# Reading a nanobody interface on the protease Prp

The target is the ribosomal processing cysteine protease Prp, from a Bacillota bacterium.

Target sequence: MTKIRLFFNGNDIIGFSAEGHTGFADRGEDIVCAAISVLTQTAVIGLQQELGLKVDVEIKDGLLQCRLPVQVDDRLWQQSQVILRVMYAGLRAILQEYGKQYLDIEEVEQCG

Starting nanobody, with residues numbered straight along the chain: QVQLVESGGGLVQAGGSLRLSCAASGFTFIIFSMGWYRQAPGKEREFVAAISATGDDTYYADSVKGRFTISRDNAKNTVYLQMNSLKPEDTAVYYCAVLNSSASTGDMKPAYWGQGTQVTVSS

In silico complex, binder last:
Amino acid sequence: MTKIRLFFNGNDIIGFSAEGHTGFADRGEDIVCAAISVLTQTAVIGLQQELGLKVDVEIKDGLLQCRLPVQVDDRLWQQSQVILRVMYAGLRAILQEYGKQYLDIEEVEQCG
Amino acid sequence: QVQLVESGGGLVQAGGSLRLSCAASGFTFIIFSMGWYRQAPGKEREFVAAISATGDDTYYADSVKGRFTISRDNAKNTVYLQMNSLKPEDTAVYYCAVLNSSASTGDMKPAYWGQGTQVTVSS
């Protein structure tokens, strides 16, 4: 089972973490874990390579974490939100198709 | 599982050059910063060079600036260290590392290590 946390500031996604998607699972979970991994890592690739953003990318003990930089021009920021919302839509589609035994999604607010 | 395999080490005379390679597999190489570290006998492992995921940013220890060049080929999942004007004090085991990076602090912390390749610079 993979746990995804999406970090929000208001309506904006400012980062995410993916936990439990590392290594190989039993046969049925390999396909779902691969789909989640492709979605999350493709989002990071888009932020870095298509937008040129200097995102924080960390891996530790089966956790992948990505955070957007704090000062981003408004156009790039809006483009980053499209990439992240597409990722989120894909993750929700996986959750709907395969159920919570494979994927759990949590929204984490950071308004303060 | 993360695998990092260094190669290209060896014995070289002072003033000579070597090119180290690090073949990466088992993770999505192109989203991570990568680094080179070294450890001389009886000393702690020290930072040598780092490169961002896209290759746009590079960082060097003061002791190697102007002599060493880090590069990456994202199509081949490989990181390189070109070492020129080698000195006896460059003698060490050289390690490739996957780095956790923070743009806000500038920190780069090794998360996974290779097995290392020996570089020996004779006088």

Every structure and every verdict on binding here comes from computation, not from an experiment.

## The first loop at position 31

Let's begin at Ile31, in the nanobody's first binding loop, with the replacement I31T. After I31T, the binder is predicted to hold on to the target far more loosely than the running best does, which at this point is the starting nanobody. In that nanobody, Ile31 rests against the target's Val44, Ile45 and Val57, and its backbone hydrogen-bonds to Gln48. With Thr31, the model settles on no reliable placement, so there are no new contacts to compare. A likely reason is that threonine is smaller and more polar than isoleucine, a poor trade among greasy neighbors. Ile31 stays.

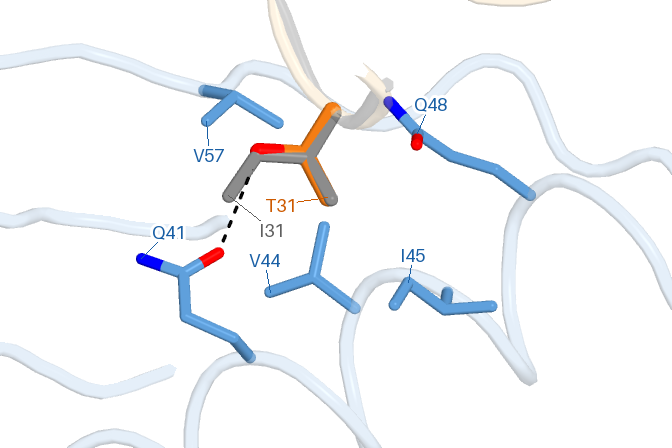
I31T in close-up, with the old side chain in gray, the new one in orange, and target residues Gln41, Val44, Ile45, Gln48 and Val57 in blue. The close-ups each come from a single predicted structure, whose polar contacts are dashed; the text follows the consensus of the predictions, so the two can differ.

Same position, now a large aromatic: I31Y. If the binder is given I31Y, it will likely bind the target much worse. Again the model offers no placement to trust, so what happens to the contacts with Val44, Ile45, Val57 and Gln48 is unknown. Tyrosine is bulkier than isoleucine and carries a polar hydroxyl, and either feature may suit this greasy patch badly. The running best is still the starting nanobody.

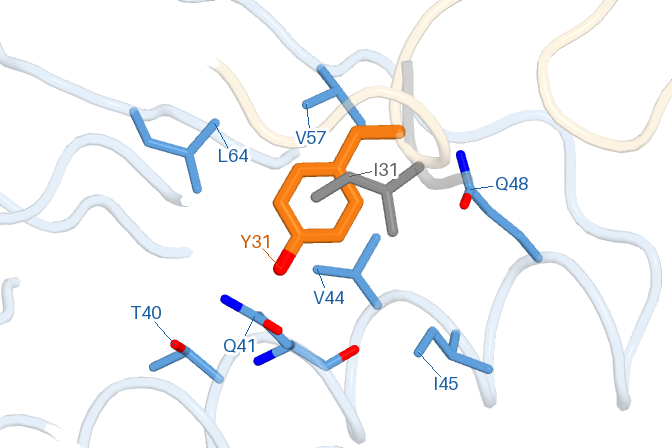
I31Y in close-up, with target residues including Gln41, Val44, Ile45, Gln48 and Val57.

## Along the third loop

We move to the third binding loop, where Ala103 sits beside the target's Lys54. The replacement is A103Y. Scoring of A103Y against the target places it above the running best, as a prediction. Alanine touches Lys54, and its backbone hydrogen-bonds to Asp56. Tyr103 keeps both contacts and also reaches Val55. The larger aromatic side chain probably helps by covering more of the target here. A103Y is carried forward.

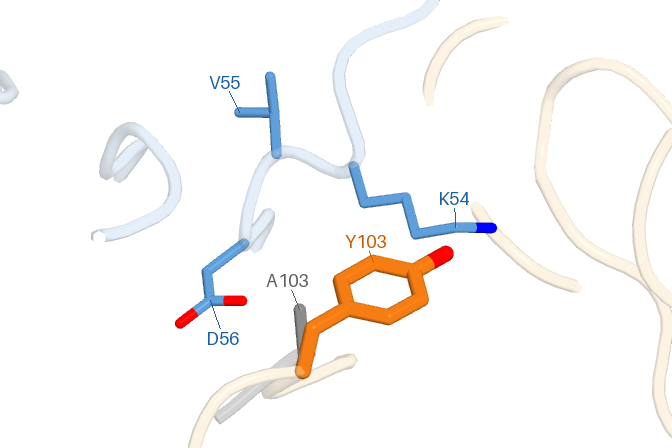
A103Y in close-up, with target residues Lys54, Val55 and Asp56.

Next in the same loop is Asn100, with the replacement N100T. After N100T, the binder is predicted to hold on to the target more loosely than the running best does. The Asn100 side chain lies against Glu58 and hydrogen-bonds to the backbone of Ile59. Thr100 still touches Glu58 and gains contact with Ile59, but that hydrogen bond is gone. Over in the first loop, Ile31 also loses its contact with Val57. Threonine's shorter side chain, without an amide, may be a weaker polar partner here. Asn100 stays.

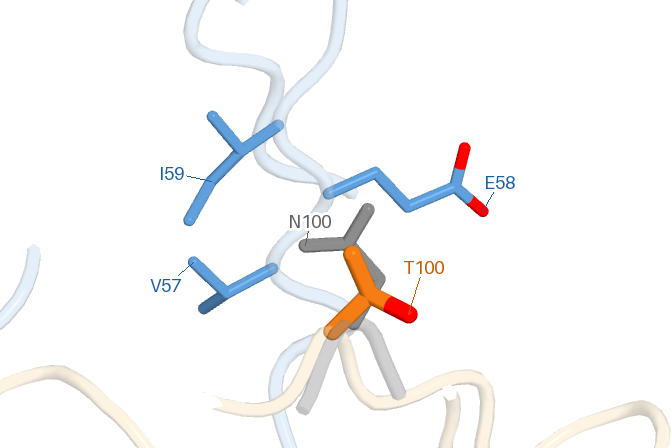
N100T in close-up, with target residues Val57, Glu58 and Ile59.

Two places along is Ser102, which only grazes the target's Asp56. The replacement is S102F. If the binder is given S102F, it will likely bind the target better. The new hydrogen bond to Asp56 comes from the backbone of Phe102, not from its ring. Ser104 gains a backbone hydrogen bond to Asp56 too, Tyr103 now touches Asp56, and Ile31 reaches Gln41.

There are losses as well: Asn100 gives up its bond to the Ile59 backbone, Ser101 gives up a backbone pairing with Val57, and Tyr103 leaves Val55. Perhaps the bulky ring favors a loop shape that turns more backbone toward Asp56. S102F joins A103Y in the running best.

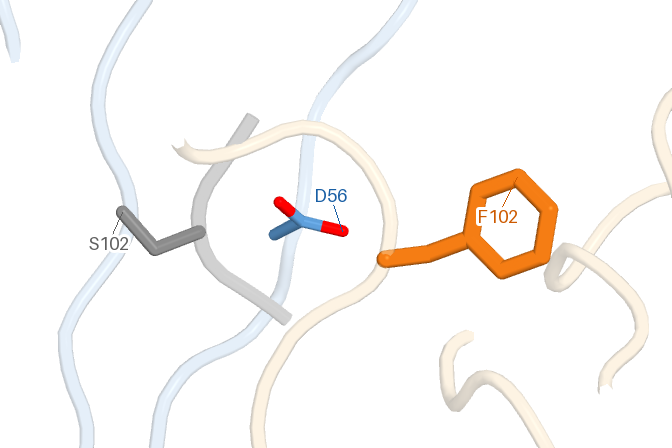
S102F in close-up, the old binder laid onto the new pose, with target residue Asp56.

Now Ser104, whose backbone hydrogen-bonds to Asp56 and whose side chain hydrogen-bonds to Glu58. The replacement is S104R. Scoring of S104R against the target places it level with the running best, as a prediction. Arg104 keeps the backbone bond and turns the side-chain bond into a salt bridge with Glu58. Opposite charges should attract, yet no overall gain is predicted, and the contacts don't explain why. Ser104 stays.

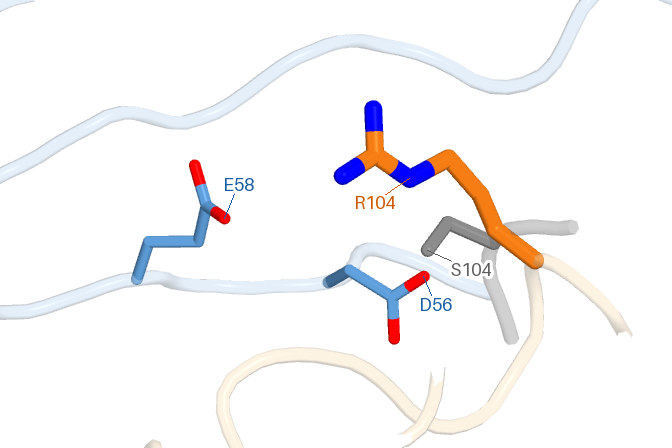
S104R in close-up, with target residues Asp56 and Glu58.

Back to position 102, where the running best has phenylalanine, for the replacement F102V. After F102V, the binder is predicted to hold on to the target more loosely than the running best does. Val102 has no lasting contact with the target, and the backbone bonds from 102 and 104 to Asp56 both disappear. In exchange, Asn100 recovers its bond to the Ile59 backbone, and the Ser101 side chain touches and hydrogen-bonds to Asp56. Valine may simply be too small to favor the loop shape seen with phenylalanine. Phe102 stays.

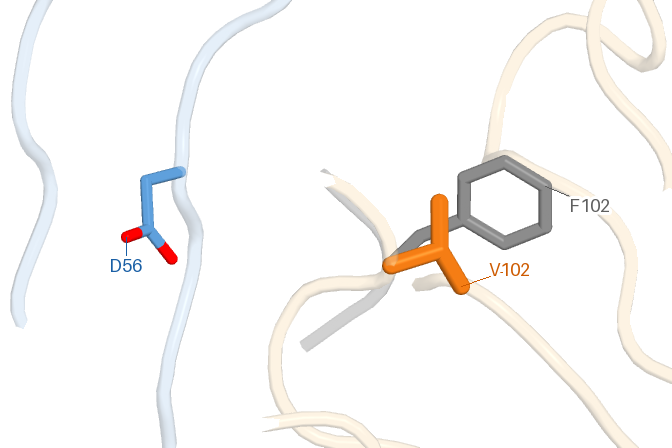
F102V in close-up, with target residue Asp56.

## The first loop again, and the end of the third

In the first loop, Phe32 lies against the target's Val57 and Ile59. The replacement is F32Y. If the binder is given F32Y, it will likely bind the target no differently. Tyr32 touches the same two residues. The aromatic ring is kept, and the added hydroxyl finds no listed partner on the target, which fits an even result. Phe32 stays.

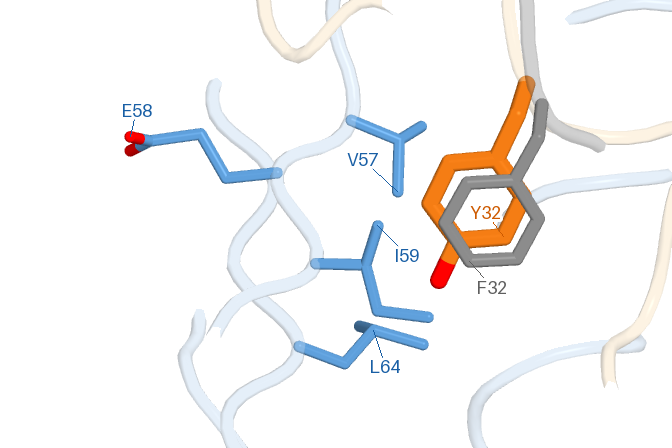
F32Y in close-up, with target residues Val57, Glu58, Ile59 and Leu64.

At the far end of the third loop, Tyr112 rests against the target's Phe24 and Ile59. The replacement is Y112I. Scoring of Y112I against the target places it level with the running best, as a prediction. That is worth a pause, because Ile112 holds no steady contact with the target at all. The inference is modest: the tyrosine's contacts here may contribute little. Tyr112 stays.

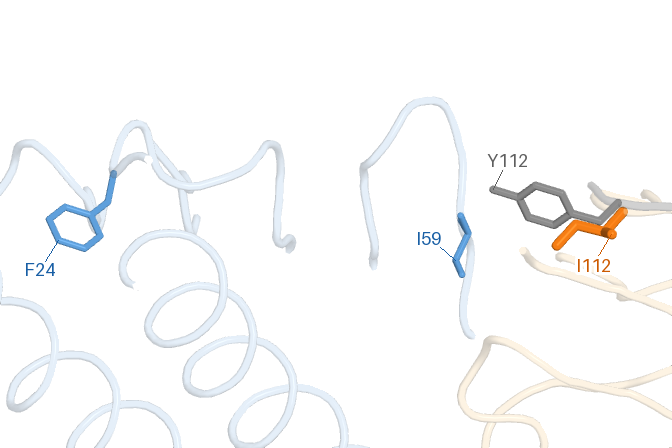
Y112I in close-up, with target residues Phe24 and Ile59.

Ser33, in the first loop, just brushes the target's Asp56. The replacement is S33R. After S33R, the binder is predicted to hold on to the target far more loosely than the running best does. Despite the acid nearby, Arg33 forms no steady contact.

Around it, Phe102 loses its backbone bond to Asp56, Tyr103 loses touch with Asp56, and Ile31 with Gln41. Asn100 regains its bond to the Ile59 backbone, Ser101 pairs with the Val57 backbone, and Phe102 touches Glu58, but these gains don't rescue the prediction. A long, charged side chain is probably too large to fit quietly here. Ser33 stays.

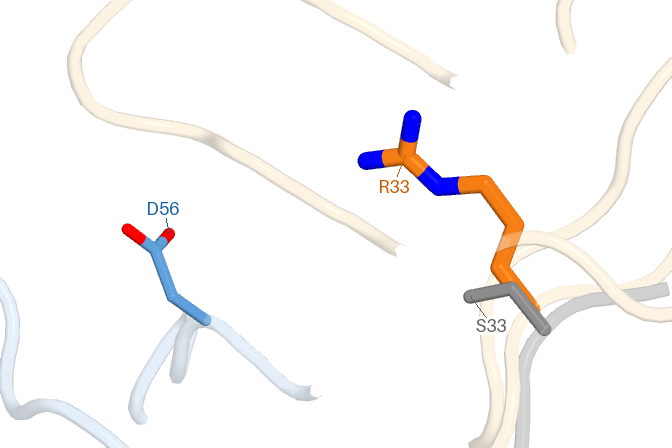
S33R in close-up, with target residue Asp56.

At the same position, take the opposite extreme in size: S33G. If the binder is given S33G, it will likely bind the target no differently. Gly33 makes no steady contact, and Ile31 and Tyr103 lose the same touches on Gln41 and Asp56 as before. Asn100 bonds to the Ile59 backbone, and the Ser101 side chain bonds to Glu58. The serine side chain therefore seems dispensable, which points to arginine's bulk or charge as the trouble in S33R. Ser33 stays.

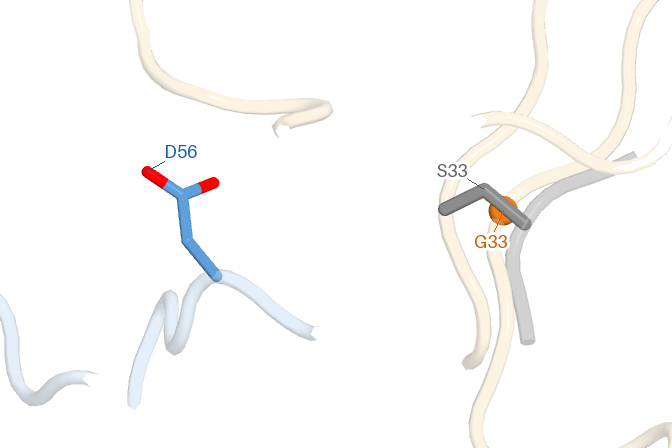
S33G in close-up, with target residue Asp56.

## The third loop, beside the acids

Ser101 has only slight contact with the target's Asp56 and Glu58. The replacement is S101N. Scoring of S101N against the target places it above the running best, as a prediction. The Asn101 side chain hydrogen-bonds to Glu58 and Arg67, while its backbone pairs with that of Val57. Asn100 also regains its bond to the Ile59 backbone. Thr28 loses its packing against Gln41, and Tyr103 its touch on Asp56.

Asparagine's longer, polar side chain plausibly suits a spot with both an acid and a base in reach. S101N is carried forward, alongside A103Y and S102F.

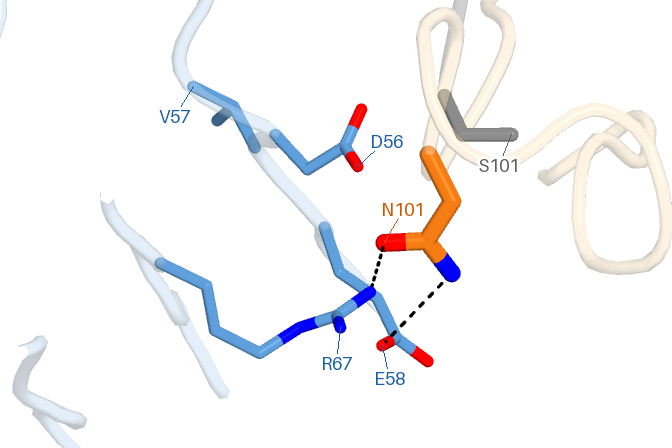
S101N in close-up, with target residues Asp56, Val57, Glu58 and Arg67.

Ser104 returns, now hydrogen-bonding to Asp56 through both backbone and side chain. The replacement is S104L. After S104L, the binder is predicted to hold on to the target far more loosely than the running best does. No dependable pose comes out, so the new contacts can't be read. Leucine's side chain cannot hydrogen-bond, and a greasy group beside an acid is a likely mismatch. Ser104 stays.

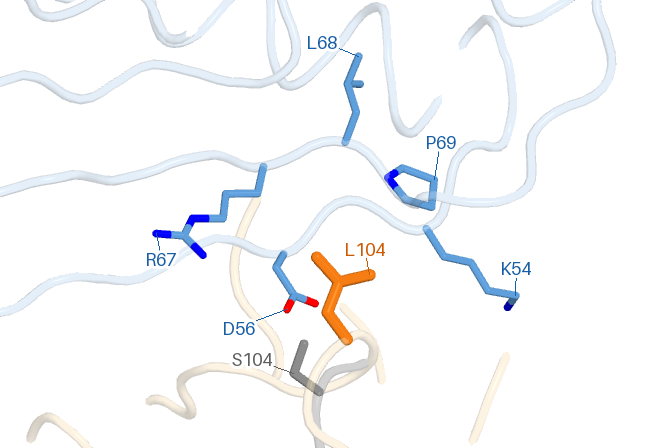
S104L in close-up, with target residues Lys54, Asp56, Arg67, Leu68 and Pro69.

At position 103, the running best has tyrosine, and the replacement is Y103I. If the binder is given Y103I, it will likely bind the target much worse. Locally that looks odd: Ile103 still touches Lys54, adds Val55 and Asp56, and keeps the backbone bond to Asp56. The losses lie elsewhere. Phe32 leaves Leu64, Asn101 loses its bond to Glu58, and Phe102 swaps its backbone bond to Asp56 for contact with Glu58. Losing the aromatic ring may matter, but the local contacts don't show how. Tyr103 stays.

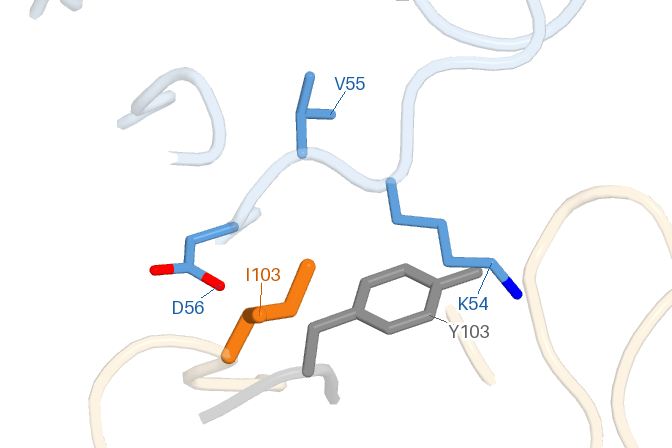
Y103I in close-up, with target residues Lys54, Val55 and Asp56.

Position 102 once more, with the replacement F102H. Scoring of F102H against the target places it below the running best, as a prediction. The His102 side chain touches Asp56 and hydrogen-bonds to Glu58, while Thr28 touches Gln41 and Ile31 touches Val57. The cost is the backbone bonds from 102 and 104 to Asp56, plus Asn101's bonds to Val57 and Glu58. Histidine's polarity may draw it toward the acids at its neighbors' expense. Phe102 stays.

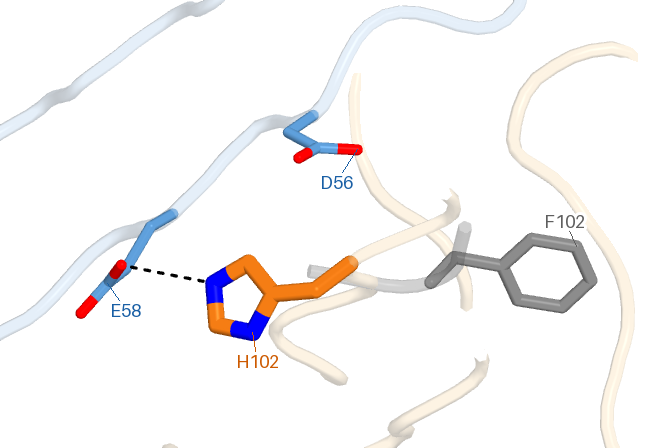
F102H in close-up, with target residues Asp56 and Glu58.

## The second loop, facing a lysine

In the second loop, Asp57 forms a salt bridge with the target's Lys54. The replacement is D57R. After D57R, the binder is predicted to hold on to the target far more loosely than the running best does. Arg57 puts a positive charge near a positive lysine, so repulsion likely replaces attraction. Asn101 loses its bonds to Val57 and Glu58, and Phe102 its backbone bond to Asp56. New contacts from Thr28 to Gln41, Phe102 to Glu58, and Tyr112 to the Asp61 backbone don't make up for it. Asp57 stays.

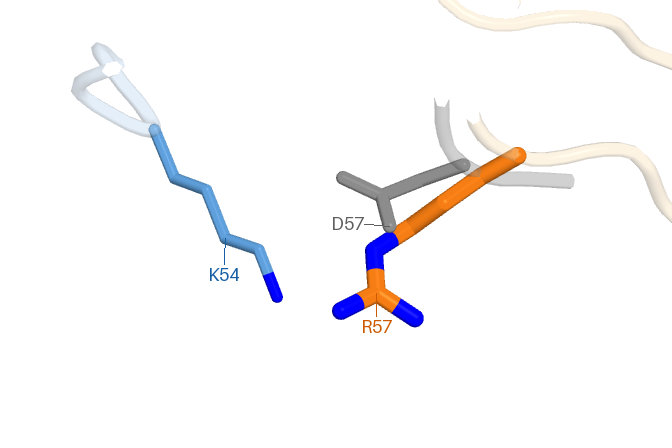
D57R in close-up, with target residue Lys54.

The overall best is therefore the starting nanobody with A103Y + S102F + S101N, predicted to bind far better than the start.

Final sequence: QVQLVESGGGLVQAGGSLRLSCAASGFTFIIFSMGWYRQAPGKEREFVAAISATGDDTYYADSVKGRFTISRDNAKNTVYLQMNSLKPEDTAVYYCAVLNNFYSTGDMKPAYWGQGTQVTVSS

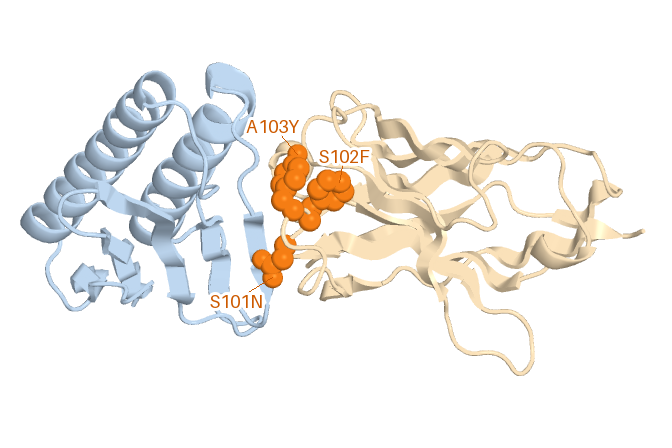
The whole final complex, with the target in pale blue, the binder in pale orange, and the side chains that differ from the start as orange spheres.

## What this target wants from a binder

The predictions favor a greasy, mid-sized side chain at 31, against Val44 and Ile45: isoleucine holds, while threonine and tyrosine both fall far behind. At 32, either phenylalanine or tyrosine serves. At 33, keep it small, and avoid arginine.

In the third loop, they favor asparagine at 100 over threonine, though its bond to Ile59 comes and goes even among good designs. Asparagine at 101 suits Glu58 and Arg67 better than serine does. Phenylalanine at 102 beats serine, valine and histidine, apparently through the backbone bonds to Asp56 that accompany it. Tyrosine at 103 beats alanine and isoleucine beside Lys54. At 104, serine or arginine is tolerated next to the acids, and leucine is best avoided. Position 112 looks forgiving, at least toward isoleucine.

Finally, keep a negative charge at 57 to meet Lys54, and keep positive charge away from that spot.